Interviewer: How does a binder grip a site that mixes clustered histidines, positive charges and aromatic rings? That is the problem posed by this DinB family protein from Chitinophagales.

The target: MQVKTNAGYIFDQLSFLLQSLTDEQYHWSCEEFYGASIGKHYRHIIEFFQCVSVADQTGTICYDNRPRDERIEKIRSFALQALSDLQTELSEIDDSKILTMIGDISAGNNSEGSVMSTSLFREFHYAIEHAIHHMAILKMGIRHAFPDILIPDEFGVAPSTVRFRRFIELAS

The starting minibinder, of 67 residues: SEERRRERNEAILEAARELFEREGIYAPWIDDGDFPAPHIALMAIARLEQHHGDPADLARFRELLAQ

Backbone model:
Amino acid sequence: MQVKTNAGYIFDQLSFLLQSLTDEQYHWSCEEFYGASIGKHYRHIIEFFQCVSVADQTGTICYDNRPRDERIEKIRSFALQALSDLQTELSEIDDSKILTMIGDISAGNNSEGSVMSTSLFREFHYAIEHAIHHMAILKMGIRHAFPDILIPDEFGVAPSTVRFRRFIELAS
Amino acid sequence: SEERRRERNEAILEAARELFEREGIYAPWIDDGDFPAPHIALMAIARLEQHHGDPADLARFRELLAQ
């Protein structure tokens, strides 16, 4: 399954970078990014994937209800463990499952929020796209703040784009 | 001033909503309060650079950040 393969690639990159950081670097507020930390970006990535993992069990998904767990944001080793747990959990999901999505959209039933149909596959794909977006920002921020940390150019680039670029290079 | 900063911040958020809506990208994090408006502009710039976006959009976000 291509989605699971792409997720594995993304998790490997995220874990490698996380292991390359010190604990101080992880929660440091980058002035070039208006006070955001590396850890805040990791929490966004991890918690969106956790929503997907939970949805496999519950049949419902709501990104607005994510816990905003400061331990993921502030504690590098906690984030690393969360990534490891996610790799196991997401490798076992049935991504063909149909889900109910609960949104914070006021159309219709304001007291209940918005309800729509989606699939675990669609939400897993969205979580990957969301992660790639944050990874591109992390690459930029870390290169400015900690230039001695080596970040590959492929970090924060969609795996399909990386494979296409290699194909073009070999065909020239 | 505080008023100019608030107006600049609202302009950033509005420009970001338009960009990501135009791109068809679900971006609830623009308005959920986790990132201040200048950081949202930086996220928009990063995406535009990575995807070879419209130079006018890039210039707009850079101008807003400079205010």

Designer: It has to balance polar pairing with nonpolar packing. Every structure and outcome here is computed from predicted complexes, not measured.

Interviewer: Would changing binder aspartate 34 to serine hurt its grip?

Designer: Yes, predicted binding weakens. In the parent, the best design so far, this loop residue forms salt bridges with target Arg43 and Arg66 and hydrogen bonds with Lys40 and His44. Serine lacks the charge, which may explain why the variant has no reliable placement.

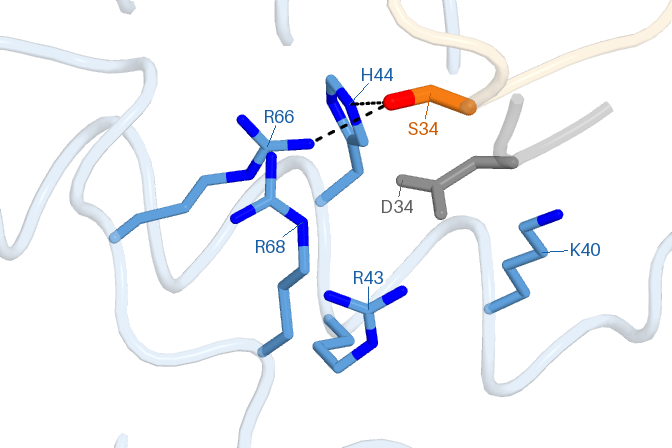
Aspartate 34 to serine, with the old side chain gray, the new orange, and target Arg43, His44 and Arg66 blue. Each close-up shows one of several predicted models, with close polar atoms joined by dashes; the text counts only contacts that most of the models share.

Interviewer: Judge aspartate 34 to tryptophan: does binding drop?

Designer: Yes, it is predicted to drop. A bulky neutral ring cannot replace those salt bridges, and the docking becomes uncertain.

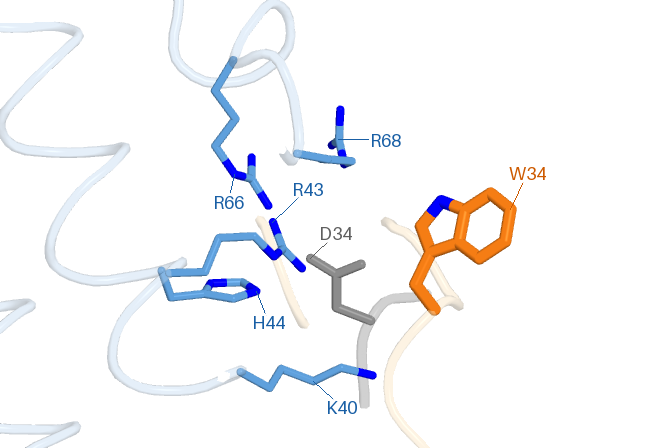
Aspartate 34 to tryptophan, overlaid on the parent's pose near target Arg43 and Arg66.

Interviewer: Would alanine 37 to proline mature affinity?

Designer: Yes, computed affinity improves, so Pro37 stays. Neither residue steadily touches the target, but binder Asp34 gains a salt bridge to target Arg68, while binder Leu42 and Ala46 meet target Ile137 and His133. Proline may stiffen the start of the third helix.

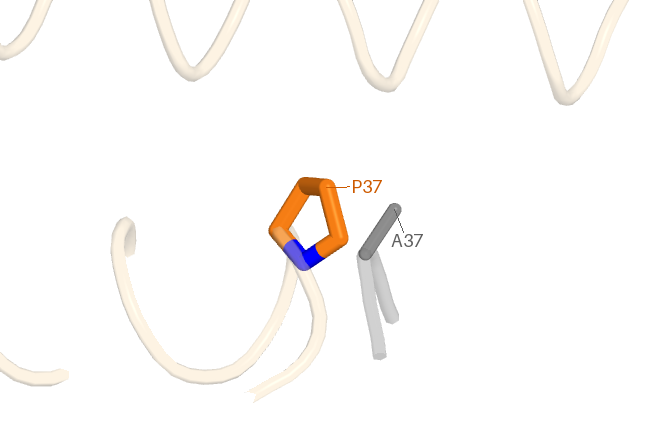
Alanine 37 to proline, with no target residue close enough to draw.

Interviewer: What's tyrosine 26 to threonine likely to do?

Designer: Diminish predicted binding greatly. This loop tyrosine rests against target Met101 and Gly103, hydrogen bonding to Asp64 and the Asp104 backbone. Threonine makes only a backbone hydrogen bond to target Tyr126, and the binder shifts.

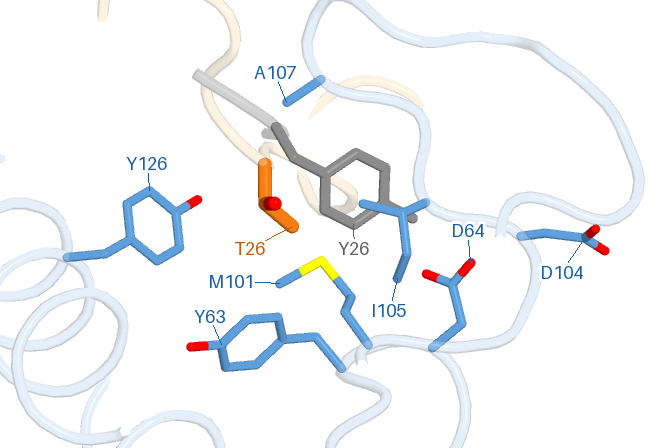
Tyrosine 26 to threonine, with target Asp64, Met101 and Tyr126.

Interviewer: Is tyrosine 26 to isoleucine likely to strengthen binding?

Designer: No, modelled binding is far weaker, with no dependable pose. A branched hydrocarbon apparently cannot replace the ring against target Met101.

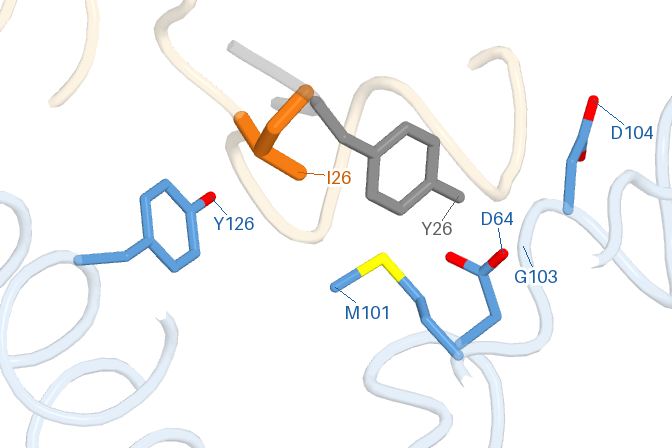
Tyrosine 26 to isoleucine, overlaid on the parent's pose near target Met101 and Gly103.

Interviewer: How do glycine 24 to alanine and aspartate 34 to glutamate together affect recognition?

Designer: Predicted recognition suffers badly. In the parent's loops, Gly24 grazes target Arg122 and Asp34 pairs with the arginines. The variant cannot be placed reliably, and this round cannot apportion blame.

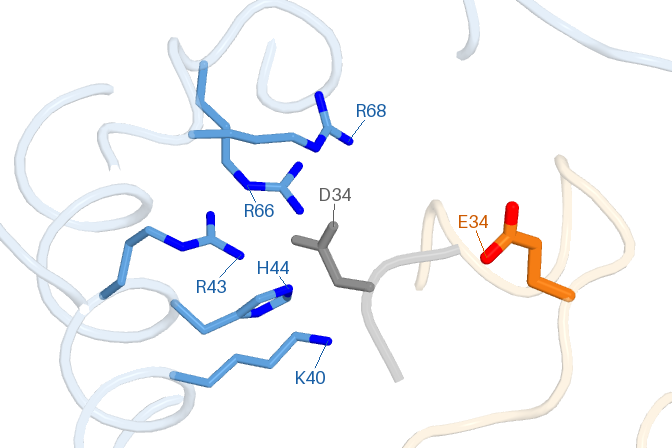
Aspartate 34 to glutamate, overlaid on the parent's pose near target Arg43, Arg66 and Arg68.

Interviewer: Would glutamate 49 to tyrosine hurt the grip?

Designer: Yes, predicted binding weakens sharply and the docking becomes doubtful. Glu49, in the third helix, has no lasting contact with the target, so contacts don't explain this.

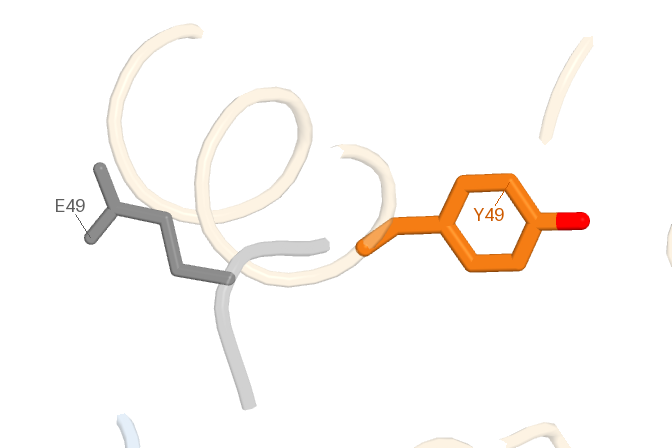
Glutamate 49 to tyrosine, overlaid on the parent's pose with no target residue nearby.

Interviewer: Judge arginine 47 to tyrosine: does binding drop?

Designer: Yes, in the model it drops. Tyrosine still lies against target His133 from the third helix, but forfeits the salt bridge to Glu129. That loss probably matters, though packing also rearranges elsewhere.

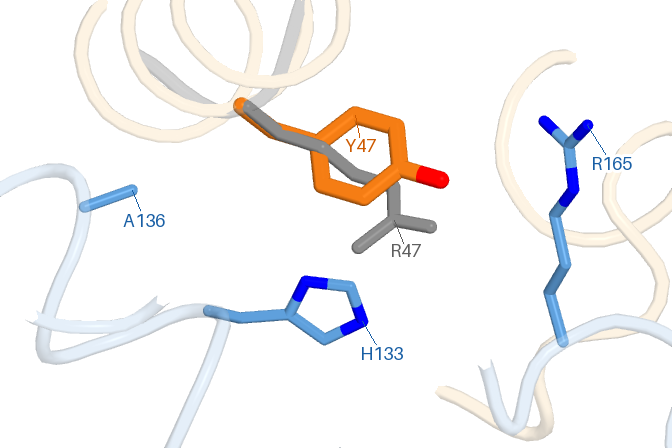
Arginine 47 to tyrosine, with the parent overlaid on the new pose near target His133, Ala136 and Arg165.

Interviewer: Would phenylalanine 35 to methionine count as affinity maturation?

Designer: No, computed affinity erodes severely. This loop ring nestles among target Ala36, Lys40, His41, His44 and His134. Methionine yields no trustworthy pose, perhaps because it is too flexible.

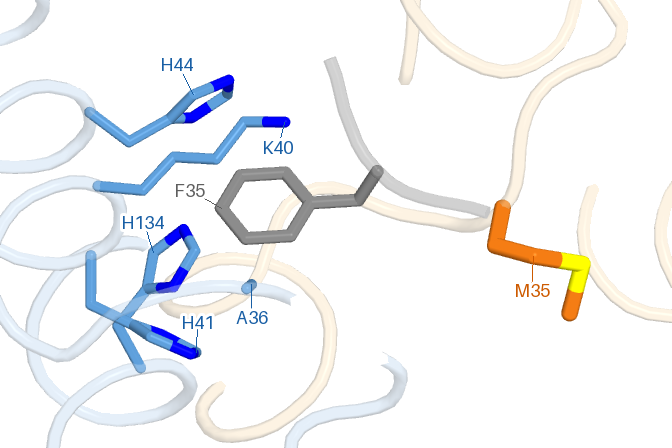
Phenylalanine 35 to methionine, overlaid on the parent's pose near target His41, His44 and His134.

Interviewer: What's methionine 43 to tyrosine likely to do?

Designer: Enhance predicted binding, so Tyr43 joins the parent. This third-helix position keeps target His133 and His134 and trades Ile137 for His130. A flat ring plausibly suits these histidines, and binder Arg47 and Gln50 also gain contacts with target His133.

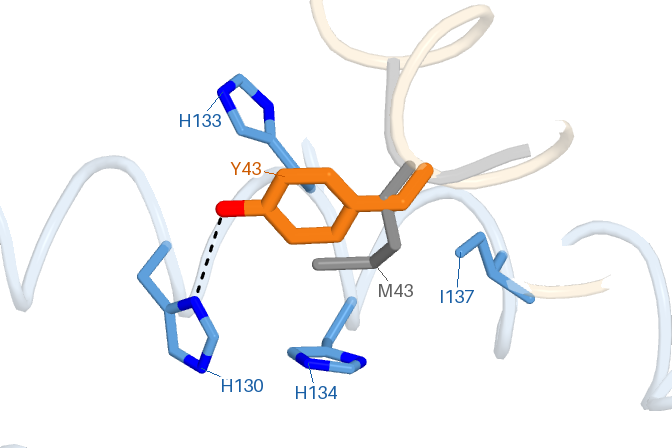
Methionine 43 to tyrosine, with target His130, His133, His134 and Ile137.

Interviewer: Is aspartate 34 to glutamate alone likely to strengthen binding?

Designer: No, it is expected to weaken it greatly, and no clear pose emerges. The charge survives, so the extra length may fit poorly against the target's arginines in this parent.

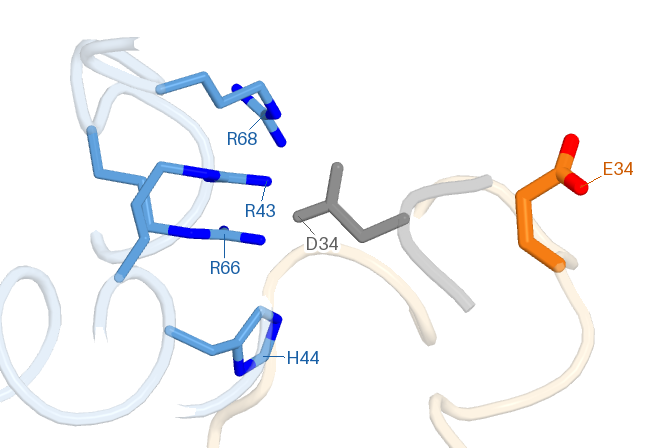
Aspartate 34 to glutamate, overlaid on the parent's pose near target Arg43, His44, Arg66 and Arg68.

Interviewer: Help me understand how histidine 39 to valine affects recognition.

Designer: Modelled recognition improves, and Val39 is carried forward. In the third helix, histidine touches target Phe33 and Ile137 and hydrogen bonds to His41. Valine instead sits against target Phe33 and Tyr34, whose rings may prefer a compact nonpolar neighbour.

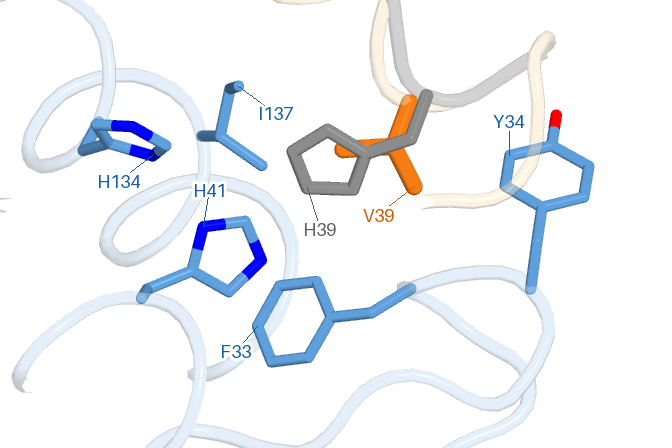
Histidine 39 to valine, with target Phe33, Tyr34 and His41.

Interviewer: Would tyrosine 26 to phenylalanine hurt the grip?

Designer: No, predicted binding holds about steady, and the parent keeps tyrosine. Phenylalanine loses the hydrogen bonds to target Asp64 and Asp104 but lies against Tyr63, Met101 and Tyr126. Given threonine and isoleucine, the ring seems to matter more than the hydroxyl.

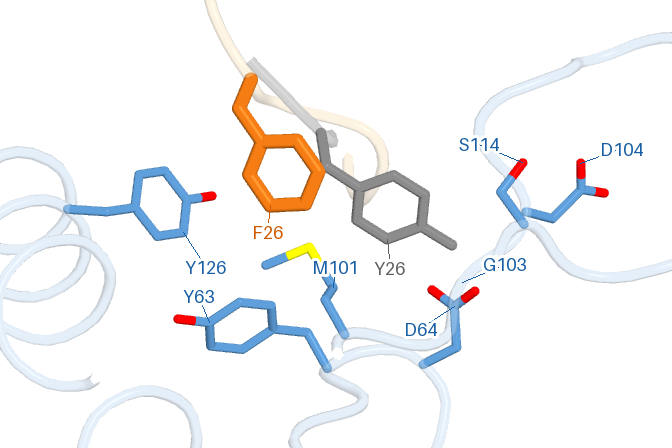
Tyrosine 26 to phenylalanine, with target Tyr63, Asp64, Met101 and Tyr126.

Interviewer: Judge valine 39 to alanine: does binding drop?

Designer: Yes, computed binding drops. Alanine only brushes target Phe33, Tyr34 and Ile137, and is probably too small to fill valine's space.

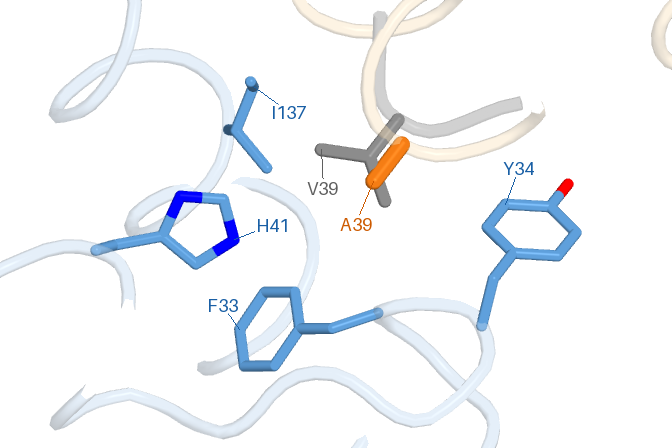
Valine 39 to alanine, with target Phe33, Tyr34 and Ile137.

Interviewer: Would tyrosine 43 to valine mature affinity?

Designer: No, predicted affinity erodes. Valine touches target Ile137 but gives up the hydrogen bond to His130 and the packing across His130, His133 and His134, which supports a ring here.

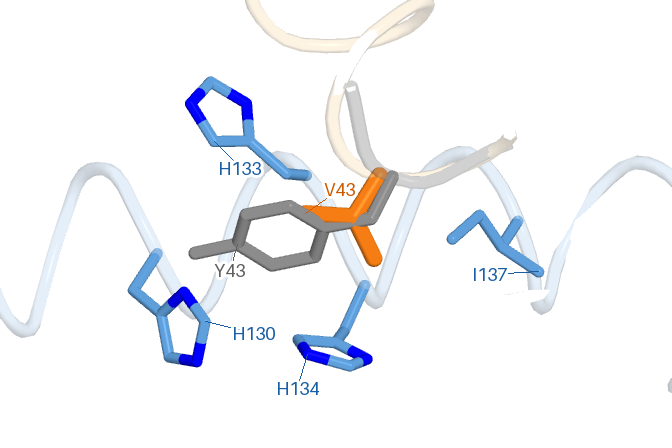
Tyrosine 43 to valine, with target His130, His133, His134 and Ile137.

Interviewer: What are proline 28 to tyrosine and phenylalanine 35 to glutamate likely to do together?

Designer: Diminish modelled binding. In the second helix, proline skims target Asp64, whereas tyrosine reaches Gly103 and Asp104. Glutamate keeps target Lys40 and hydrogen bonds to His44, but loses Ala36, His41 and His134. That lost packing may be costly, though neither mutation is isolated.

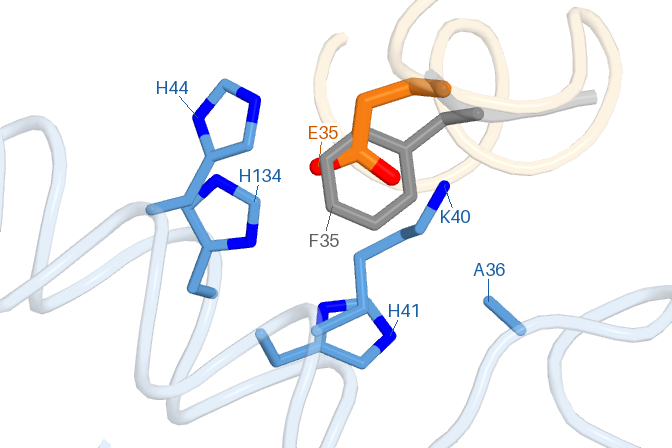
Phenylalanine 35 to glutamate, with target Lys40, His41, His44 and His134.

Interviewer: Is aspartate 34 to glutamate, with phenylalanine 35 to leucine, likely to strengthen binding?

Designer: Yes, predicted binding strengthens, and both are kept. Glu34 retains the backbone hydrogen bond to target Lys40 and the salt bridge to Arg43, loses Arg66 and leans on Arg68. Leu35 keeps target Lys40, His44 and His134, while binder Pro36 picks up target Ala36. The smaller leucine may make room for the longer glutamate, but neither earns sole credit, and the earlier glutamate variants also lack Val39.

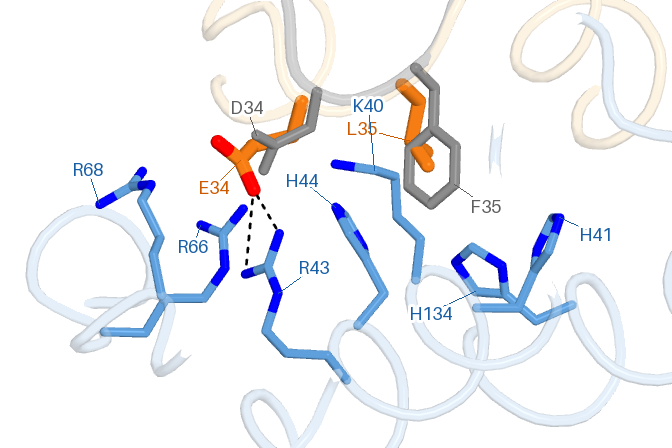
Aspartate 34 to glutamate and phenylalanine 35 to leucine, with target Lys40, Arg43, His44, Arg68 and His134.

Interviewer: Which design comes out best overall?

Designer: That one, carrying Glu34, Leu35, Pro37, Val39 and Tyr43. Its predicted binding is far better than the starting design's, and its interface is modelled with confidence.

Its sequence: SEERRRERNEAILEAARELFEREGIYAPWIDDGELPPPVIALYAIARLEQHHGDPADLARFRELLAQ

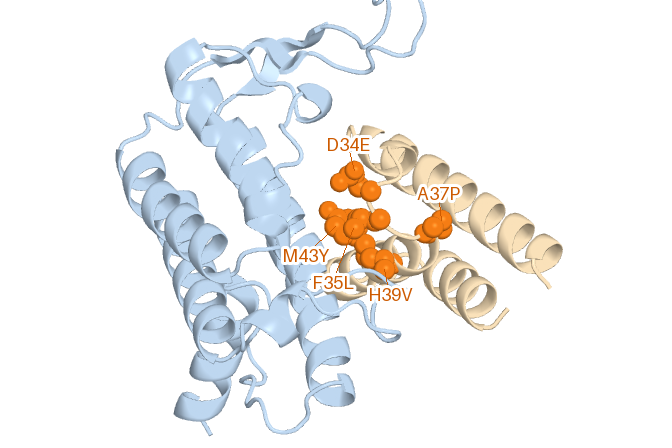
The final complex, with the target pale blue, the binder pale orange and the mutated side chains as orange spheres.

Interviewer: So what does this target want from a binder?

Designer: The predictions favor an aromatic ring at binder position 26, against target Met101, and an acid at 34, facing target Arg43. Position 35 needs a nonpolar partner for the target's histidines, chosen together with that acid: aspartate with phenylalanine or, better here, glutamate with leucine.

Along the third helix, they favor proline at 37, valine at 39 against target Phe33 and Tyr34, tyrosine at 43 across target His130, His133 and His134, and arginine at 47 opposite target Glu129.

They argue against removing the ring at 26, neutralizing 34, putting methionine at 35, shrinking Val39 or Tyr43, and placing tyrosine at 47 or 49. Even a conservative mutation, such as lengthening the acid at 34, needs judging alongside its neighbours.